# Mutating an antibody Fv against a Dermabacter WXG100 protein

Target sequence: MNTTFIGMSPEQGVSTGEGLVSLATATTTALNTARESVQAAQWVGEDRDAFVANFEALATSIEALLTNLRTHGEQVKQEAAEQMQASAAS

Starting Fv: VH: QVQLVQSGAEVKKPGASVKVSCKASGYTFTNHLMNWMRQAPGQGLEWMGWIYVYNGYTTYADKFQGRVTFTLDTSISTAYMELSRLRSDDTAVYYCARLGVASEQGNTLTSIWGQGTLVTVSS VL: DVVMTQSPLSLPVTLGQPASISCRSSQSLLDNGIITLLHWYLQKPGQSPQLLIYLISNRASGVPDRFSGSGSGTDFTLKISRVEAEDVGVYYCMQDSIFLITFGQGTKLEIK

In silico complex, binder last:
Amino acid sequence: MNTTFIGMSPEQGVSTGEGLVSLATATTTALNTARESVQAAQWVGEDRDAFVANFEALATSIEALLTNLRTHGEQVKQEAAEQMQASAAS
Amino acid sequence: QVQLVQSGAEVKKPGASVKVSCKASGYTFTNHLMNWMRQAPGQGLEWMGWIYVYNGYTTYADKFQGRVTFTLDTSISTAYMELSRLRSDDTAVYYCARLGVASEQGNTLTSIWGQGTLVTVSS
Amino acid sequence: DVVMTQSPLSLPVTLGQPASISCRSSQSLLDNGIITLLHWYLQKPGQSPQLLIYLISNRASGVPDRFSGSGSGTDFTLKISRVEAEDVGVYYCMQDSIFLITFGQGTKLEIK
């Protein structure tokens, strides 16, 4: 096991970063599917347009959070990969 | 290239109305919120509300409720902001903007603002 | 209503020195039961505002790593590790909760 007391091994770092990116990607796909369903839904009621618009406002906020998660995951993955490449070159 | 291009400066008298246009290009004009902000001379930014481009539903900030109307002409990819019963303290630069636009890779955000439209209200 | 209060409102800085801008919200951005996001915008002289930092601490596309953001609850901070001439402008914090967007008053950064 190559895990330090306060950090993670380069291999564990790549795996964790990939997991975070995968989660962000899967959640983005689910959000886009929900968008399409909400926009396509046959709705009887006073405020369909309000509901669809407010859903998009929420989806925009969720996209910002997912972008943050992906950015963090990519950063973790890249830093770990660089450590592995540096070790292999030495 | 994604752009928001606004109509030119306007001079109005108190009591009149103004209608500012915001034309989108370089992307498909649908499925996003268009925000409107203003900035009085030497002052900070103030949010006026948004319109959902897909269906035209609007939300207005309380301060502007009853005086502002957002509309769309999707055939020319254009949003409009109309402010009525103008007062001298409505003198400001008015902006349209898309806030929180995710990159294609989904790994960063940006915002897209129009160049601003100066509206001067004077007697 | 959420009020965003920035400090200082005027910030003269010597080129190459660090700068720090504080933003305080009148309510915790996590306590209102909905998603509330905190961002920083920069308006350079004669330009429209542009996104600088999103979600407290993430740099927007093209933003140099000398910019950093931090904070939680009601207190948020933007830092510039080494001010450059291109950093001149007005910095705004902004909160975003679906039905309400509120800007701080702005902090004007100038080179002295």

The target is a WXG100 family type VII secretion target from Dermabacter, and the site lies along its helices. VH CDR-H1 and CDR-H2 cover target Gln39 and the stretch from Asp49 to Ala57. VL runs alongside target Leu58, Ser61 and Leu65, while CDR-H3 reaches Arg70 and Thr71.

Every structure and every effect on binding here is computed from a prediction of the interface, and none is measured. Numbering is sequential along each chain. Antibody residues are marked VH or VL, and unmarked residues belong to the target. Each mutant is built on the baseline, the best design so far.

## The edges of the site: CDR-H1, CDR-L3 and their neighbours

The first mutant combines VH Asn31→Arg, VL Ser97→Asn and VL Phe99→Gly. VH Asn31 hydrogen-bonds to target Gln39, VL Phe99 rests against Asn54, and VL Ser97 has no lasting contact. The predicted verdict: strongly stabilizing for binding, so all three enter the baseline. VH Arg31 only grazes Glu56, VL Gly99 brushes Ala57 and Ser61, and VL Asn97 stays off the target. VL Asn58 also loses its packing against Asn68. These contacts do not explain the gain, though a positive charge near acidic Glu56 or less bulk in CDR-L3 may help.

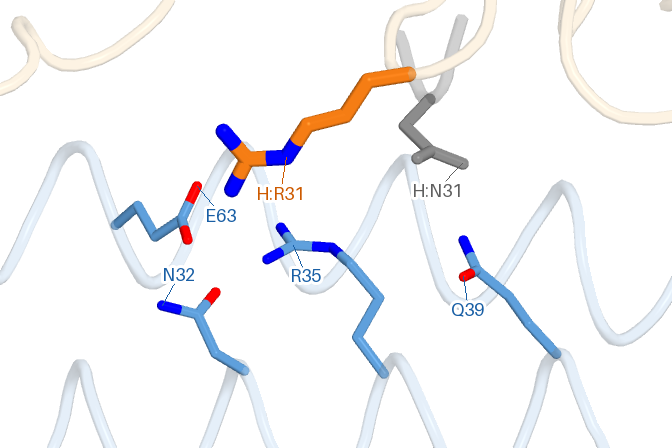
VH Asn31→Arg, with the old side chain gray, the new one orange, and target Asn32, Arg35, Gln39 and Glu63 blue. These views use one predicted model apiece and draw its polar contacts as dashes; only those that persist from model to model count as bonds in the text.

Next come VH Tyr57→Ile, VH Thr108→Val and VL Ile35→Leu. VH Tyr57 lies across target Asp49, Ala50 and Ala53, VH Thr108 grazes Thr67, and VL Ile35 meets Ser61 and Leu65. Predicted affinity is much lower than the baseline's. No reliable pose emerges, but isoleucine may be too small to cover the shallow patch beneath the tyrosine ring.

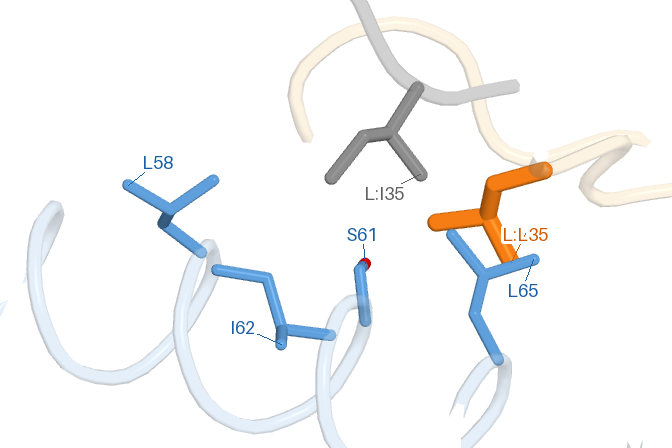
VL Ile35→Leu, overlaid on the baseline pose beside target Leu58, Ser61, Ile62 and Leu65.

VH Thr110→Arg alters a residue with no regular contact, while VL Ile98→Asn replaces one packed against target Ala57 and Leu58. When both are introduced, modelled binding weakens. VH Arg110 finds no partner, and VL Asn98 only skims Ala57, Leu58 and Ser61. A polar amide probably suits this nonpolar patch poorly. New contacts from VH Arg31 to Gln39 and from VL Ile35 to Leu58 do not compensate.

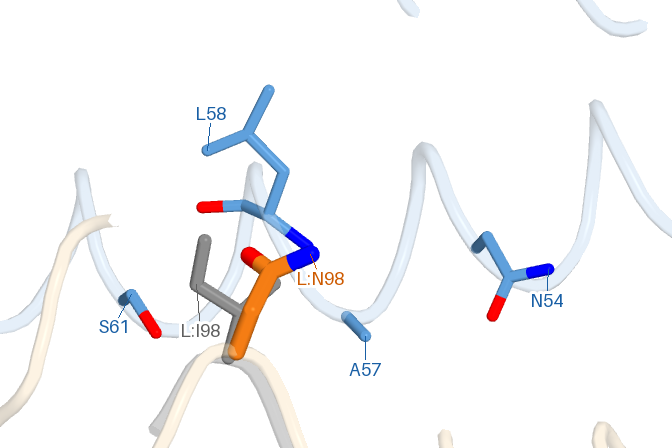
VL Ile98→Asn with target Asn54, Ala57, Leu58 and Ser61.

VH Met34→Leu is paired with VH Gln105→Asp. The methionine has no persistent target contact, and the glutamine, in CDR-H3, just reaches Arg70. The computed verdict: destabilizing for binding. Both replacements keep that pattern, and VH Arg31 gains packing against Gln39. The aspartate forms no salt bridge with Arg70 despite its opposite charge, and the contacts leave the loss unexplained.

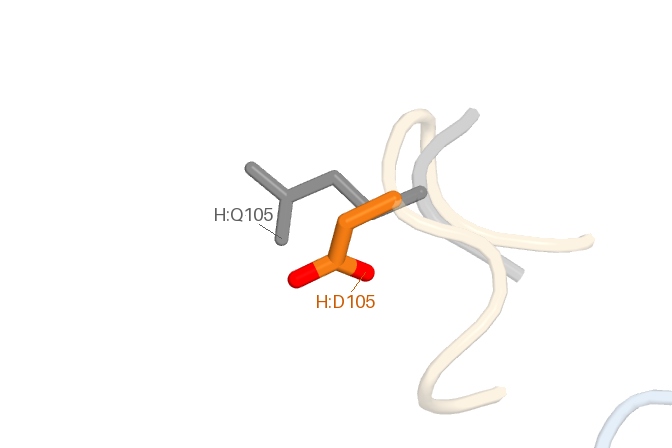
Close-up of VH Gln105→Asp, with no target residue near enough to draw.

VH Arg31→Ile and VH Leu109→Ile replace, respectively, a light touch on target Glu56 and packing against Ala64. This mutant's affinity is predicted to fall far below the baseline's. Its placement on the target is uncertain. Losing the charge could matter, as could isoleucine's branch next to the backbone, which may fit less well against Ala64.

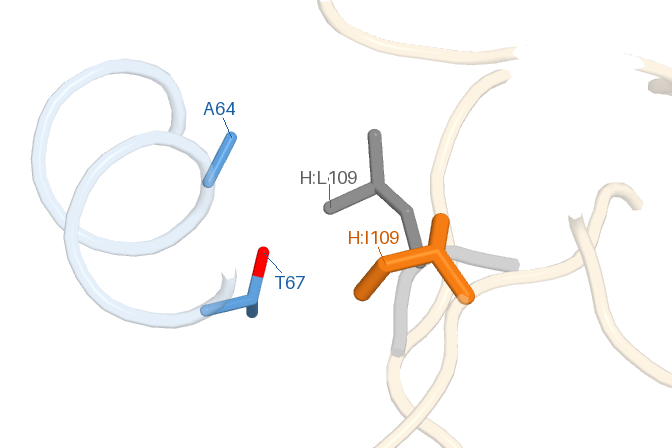
VH Leu109→Ile, overlaid on the baseline pose with target Ala64 and Thr67.

VH Arg31→Asn restores the starting residue, alongside VH Gln105→Asp. The outgoing residues brush target Glu56 and Arg70, respectively. With the pair in place, binding is predicted to weaken. VH Asn31 regains its hydrogen bond to Gln39, and VH Asp105 remains at the fringe of Arg70. Both mutants carrying this aspartate lose ground, which makes it a suspect, and the recovered hydrogen bond is not enough to rescue this one.

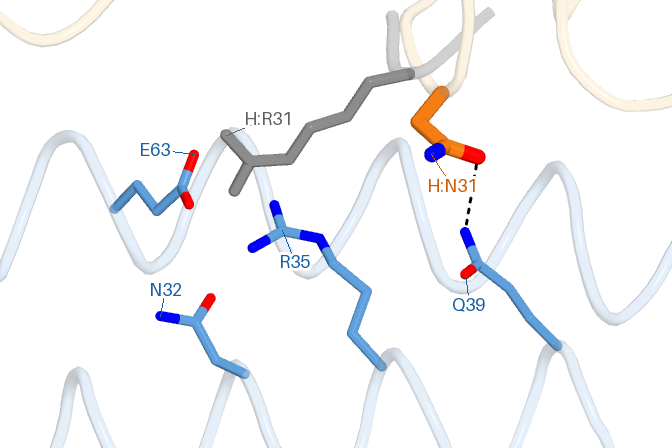
VH Arg31→Asn with target Asn32, Arg35, Gln39 and Glu63.

## In and around the VH loops

VH Val53→Pro changes a CDR-H2 residue without steady target contact, and VH Thr108→His changes a CDR-H3 residue that grazes Thr67. The predicted verdict: stabilizing for binding, and both join the baseline. The proline stays off the target and the histidine still only grazes Thr67, but neighbouring VH Tyr54 now packs against Val52. Proline restricts the backbone and may hold CDR-H2 in a useful shape, although either mutation could supply the gain.

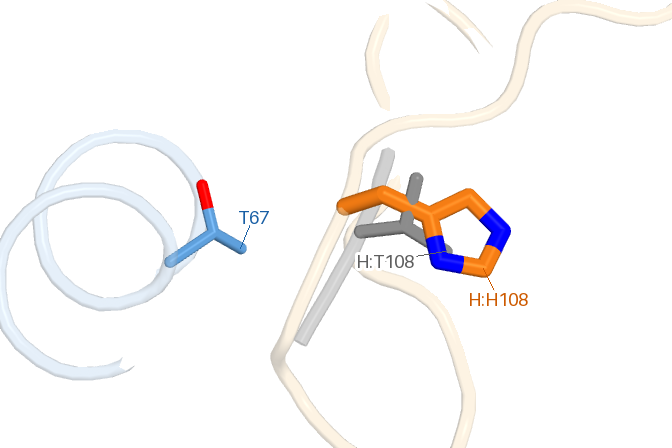
VH Thr108→His beside target Thr67.

VH Leu33→Phe enlarges a side chain resting on target Ala57, while VH His108→Thr reverts the residue near Thr67. Computed affinity is much lower than the baseline's, and the complex has no dependable pose. A phenyl ring may crowd the helix at Ala57, and giving up the histidine may add to the cost.

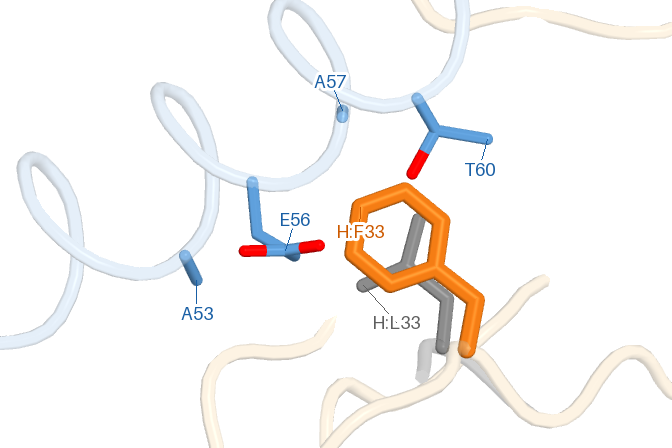
VH Leu33→Phe, overlaid on the baseline pose with target Ala53, Glu56, Ala57 and Thr60.

VH Tyr54→Trp comes with VL Ile35→Tyr. In the current baseline, VH Tyr54 contacts target Gln39 and Val52, and VL Ile35 contacts Ile62 and Leu65. Introducing the two greatly weakens predicted binding. The new contacts cannot be read with confidence, but both side chains grow, so either may overfill its space.

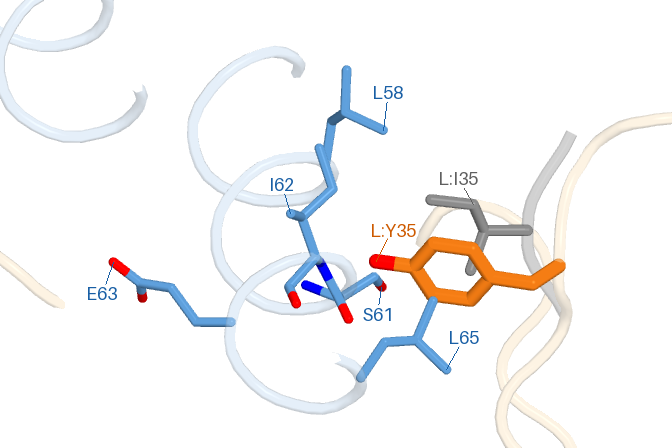
VL Ile35→Tyr, overlaid on the baseline pose near target Leu58, Ser61, Ile62 and Leu65.

VH Gly100→Ala and VL Gly99→Gln give side chains to two glycines. The first lightly touches target Thr60 and Ala64, the second Ala57. The modelled verdict: strongly destabilizing for binding. VH Ala100 retains only a faint touch on Thr60, and VL Gln99 has no stable contact. Glycine may allow a close approach or a backbone shape that larger residues cannot.

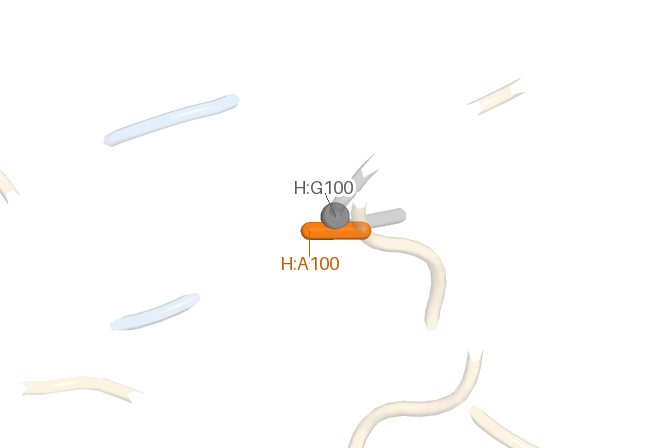
Close-up of VH Gly100→Ala, with no target residue near enough to draw.

VH Trp50→Gln, VH Tyr52→Arg and VH Ala102→Lys arrive together. The tryptophan covers target Ala53, and the alanine sits against Glu63. The tyrosine hydrogen-bonds to Gln39 while lying over Val52, Ala53 and Glu56. Expected affinity is far below the baseline's, with no trustworthy pose. Placing positive charges near the two glutamates apparently cannot make up for removing two aromatic rings.

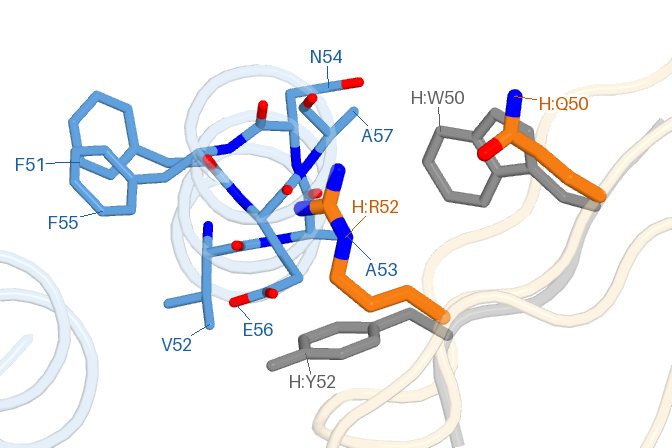
VH Tyr52→Arg and VH Trp50→Gln, overlaid on the baseline pose along target Phe51 to Ala57.

## The ends of the site and the VL patch between them

VH Tyr57→Thr, VH Gly106→Tyr and VL Ile35→Leu span the interface. VH Tyr57 covers target Asp49, Ala50 and Ala53, the backbone of VH Gly106 hydrogen-bonds to Arg70, and VL Ile35 meets Ile62 and Leu65. With all three introduced, predicted binding is much weaker. VH Thr57 keeps Ala53 and hydrogen-bonds to the Asp49 backbone, but covers less of the helix. VH Tyr106 loses hold of Arg70, VL Leu35 trades Ile62 for Ser61, and VL Leu55 picks up Ala64. The lost ring and the lost bond to Arg70 probably outweigh these additions.

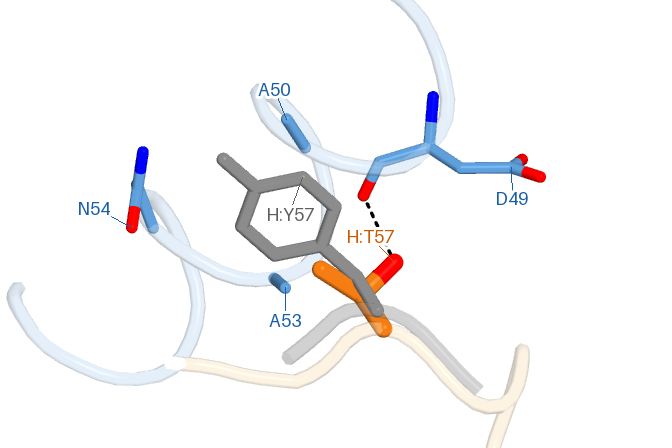
VH Tyr57→Thr with target Asp49, Ala50, Ala53 and Asn54.

Another mutant carries VH Asn55→His, VH Asn107→His and VL Leu37→Met. VH Asn55 sits against target Asp49 and hydrogen-bonds to its backbone, VH Asn107 bonds through its own backbone to Thr71, and VL Leu37 contacts Ser61 and Leu65. The computed verdict: strongly destabilizing for binding. With no settled pose the cause stays open, though histidine may not reproduce the compact amide's geometry at Asp49.

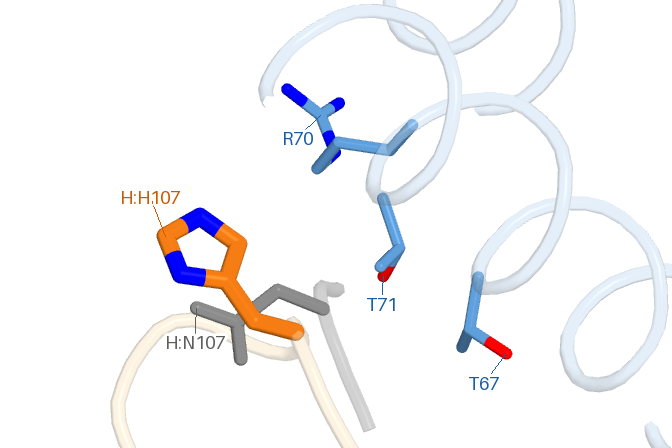
VH Asn107→His, overlaid on the baseline pose with target Thr67, Arg70 and Thr71.

VH Asn107→Arg changes the residue whose backbone bonds to target Thr71, and VL Ile98→Gly removes the side chain on Ala57 and Leu58. Affinity is predicted to be lower than the baseline's. VH Arg107 keeps the backbone bond and adds packing and a salt bridge with Glu74, while VL Gly98 merely brushes Ala57. Elsewhere, VH Ala102 leaves Glu63 and VH Gly106 loses its bond to Arg70. The new ion pair seems too little to offset these losses.

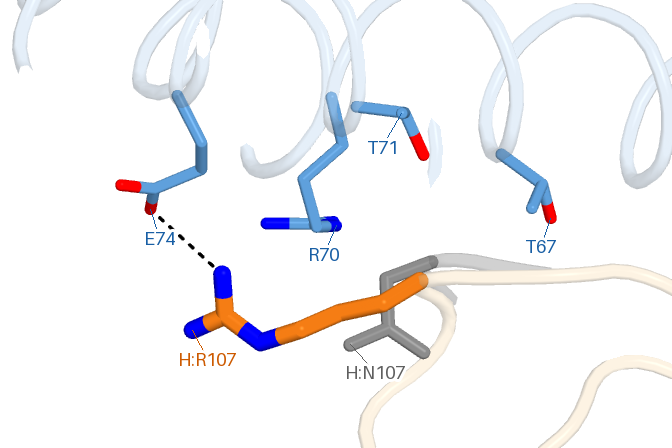
VH Asn107→Arg with target Thr67, Arg70, Thr71 and Glu74.

VH His108→Thr and VL Ile98→Asn alter the light touch on target Thr67 and the packing against Ala57 and Leu58. Added to the baseline, they sharply weaken modelled binding and leave the pose unresolved. Each also appears in an earlier mutant that loses ground, so both may contribute, but neither is tested alone.

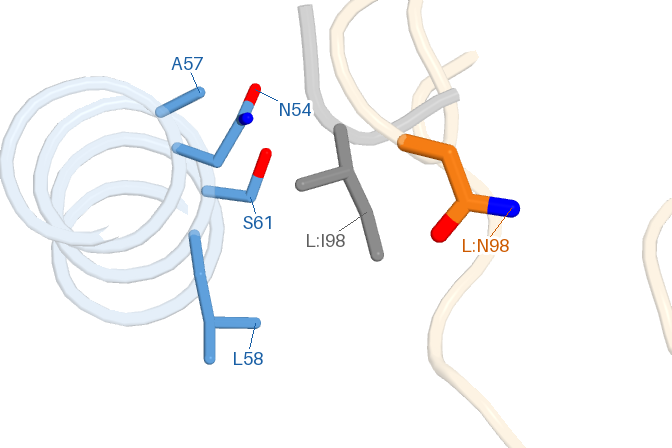
VL Ile98→Asn, overlaid on the baseline pose with target Asn54, Ala57, Leu58 and Ser61.

VH Gly106→Glu replaces the glycine bonded to target Arg70, and VL Ile98→Ser shortens the side chain over Ala57 and Leu58. The predicted verdict: strongly destabilizing for binding. No reliable pose is available to show whether the glutamate reaches Arg70. Plausibly CDR-H3 needs glycine's flexibility here, and serine is too small and polar for the nonpolar patch.

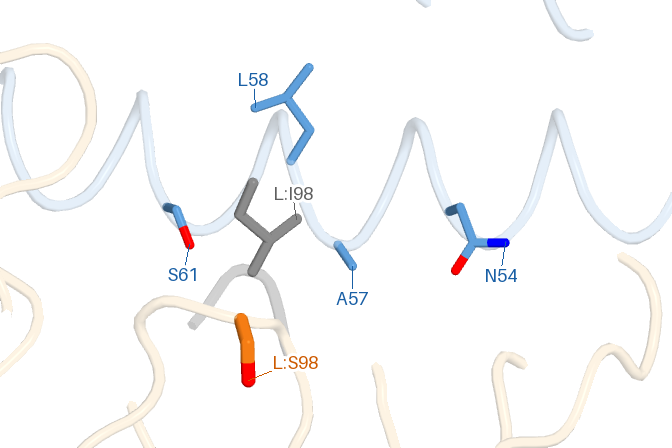
VL Ile98→Ser, overlaid on the baseline pose with target Asn54, Ala57, Leu58 and Ser61.

VH Tyr52→Leu and VH Asn55→Leu are combined with VL Leu37→Phe. The tyrosine bonds to target Gln39 and covers Val52, Ala53 and Glu56, the asparagine bonds to the Asp49 backbone, and VL Leu37 rests on Ser61 and Leu65. Computed affinity is much lower than the baseline's, and the binding geometry is uncertain. Leucine's side chain can make neither hydrogen bond, a likely cost, and phenylalanine may crowd the helix.

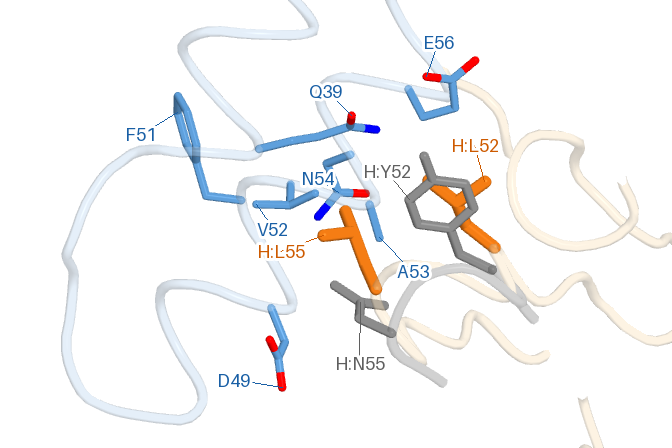
VH Tyr52→Leu and VH Asn55→Leu, overlaid on the baseline pose near target Gln39, Asp49, Val52, Ala53 and Glu56.

## The whole interface

The best design carries VH Asn31→Arg, VH Val53→Pro, VH Thr108→His, VL Ser97→Asn and VL Phe99→Gly. It is predicted to bind far better than the starting Fv, with a confidently modelled interface.

Final Fv: VH: QVQLVQSGAEVKKPGASVKVSCKASGYTFTRHLMNWMRQAPGQGLEWMGWIYPYNGYTTYADKFQGRVTFTLDTSISTAYMELSRLRSDDTAVYYCARLGVASEQGNHLTSIWGQGTLVTVSS VL: DVVMTQSPLSLPVTLGQPASISCRSSQSLLDNGIITLLHWYLQKPGQSPQLLIYLISNRASGVPDRFSGSGSGTDFTLKISRVEAEDVGVYYCMQDNIGLITFGQGTKLEIK

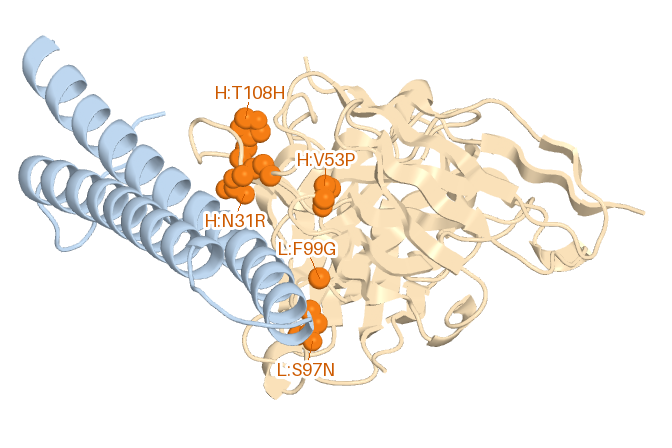
The final complex, with the target pale blue, the Fv pale orange, and side chains that differ from the start as orange spheres.

Because mutations always come in groups, preferences at single positions are inferences. The predictions favor aromatic rings over the helix around target Ala53, supplied by VH Trp50, VH Tyr52, VH Tyr54 and VH Tyr57. They also favor side chains able to hydrogen-bond where VH Tyr52 meets Gln39 and VH Asn55 meets the Asp49 backbone. In the final model, VH Arg31 forms a salt bridge with Glu56, although it also lies against the like-charged Arg35.

Along the middle of the site, the predictions favor medium-sized aliphatic side chains: VH Leu33 and VL Ile98 at target Ala57, VH Leu109 at Ala64, and VL Ile35 and VL Leu37 around Leu65. CDR-H3 holds Arg70 and Thr71 through backbone hydrogen bonds. VH Gly100, VH Gly106 and VL Gly99 appear best left small, and VH Pro53 and VH His108 are worth keeping together.

The changes to avoid, on these predictions, are removing the CDR-H2 rings, putting aromatics in the aliphatic positions, making VL Ile98 small or polar, and giving up existing packing or backbone bonds for a new charge pair.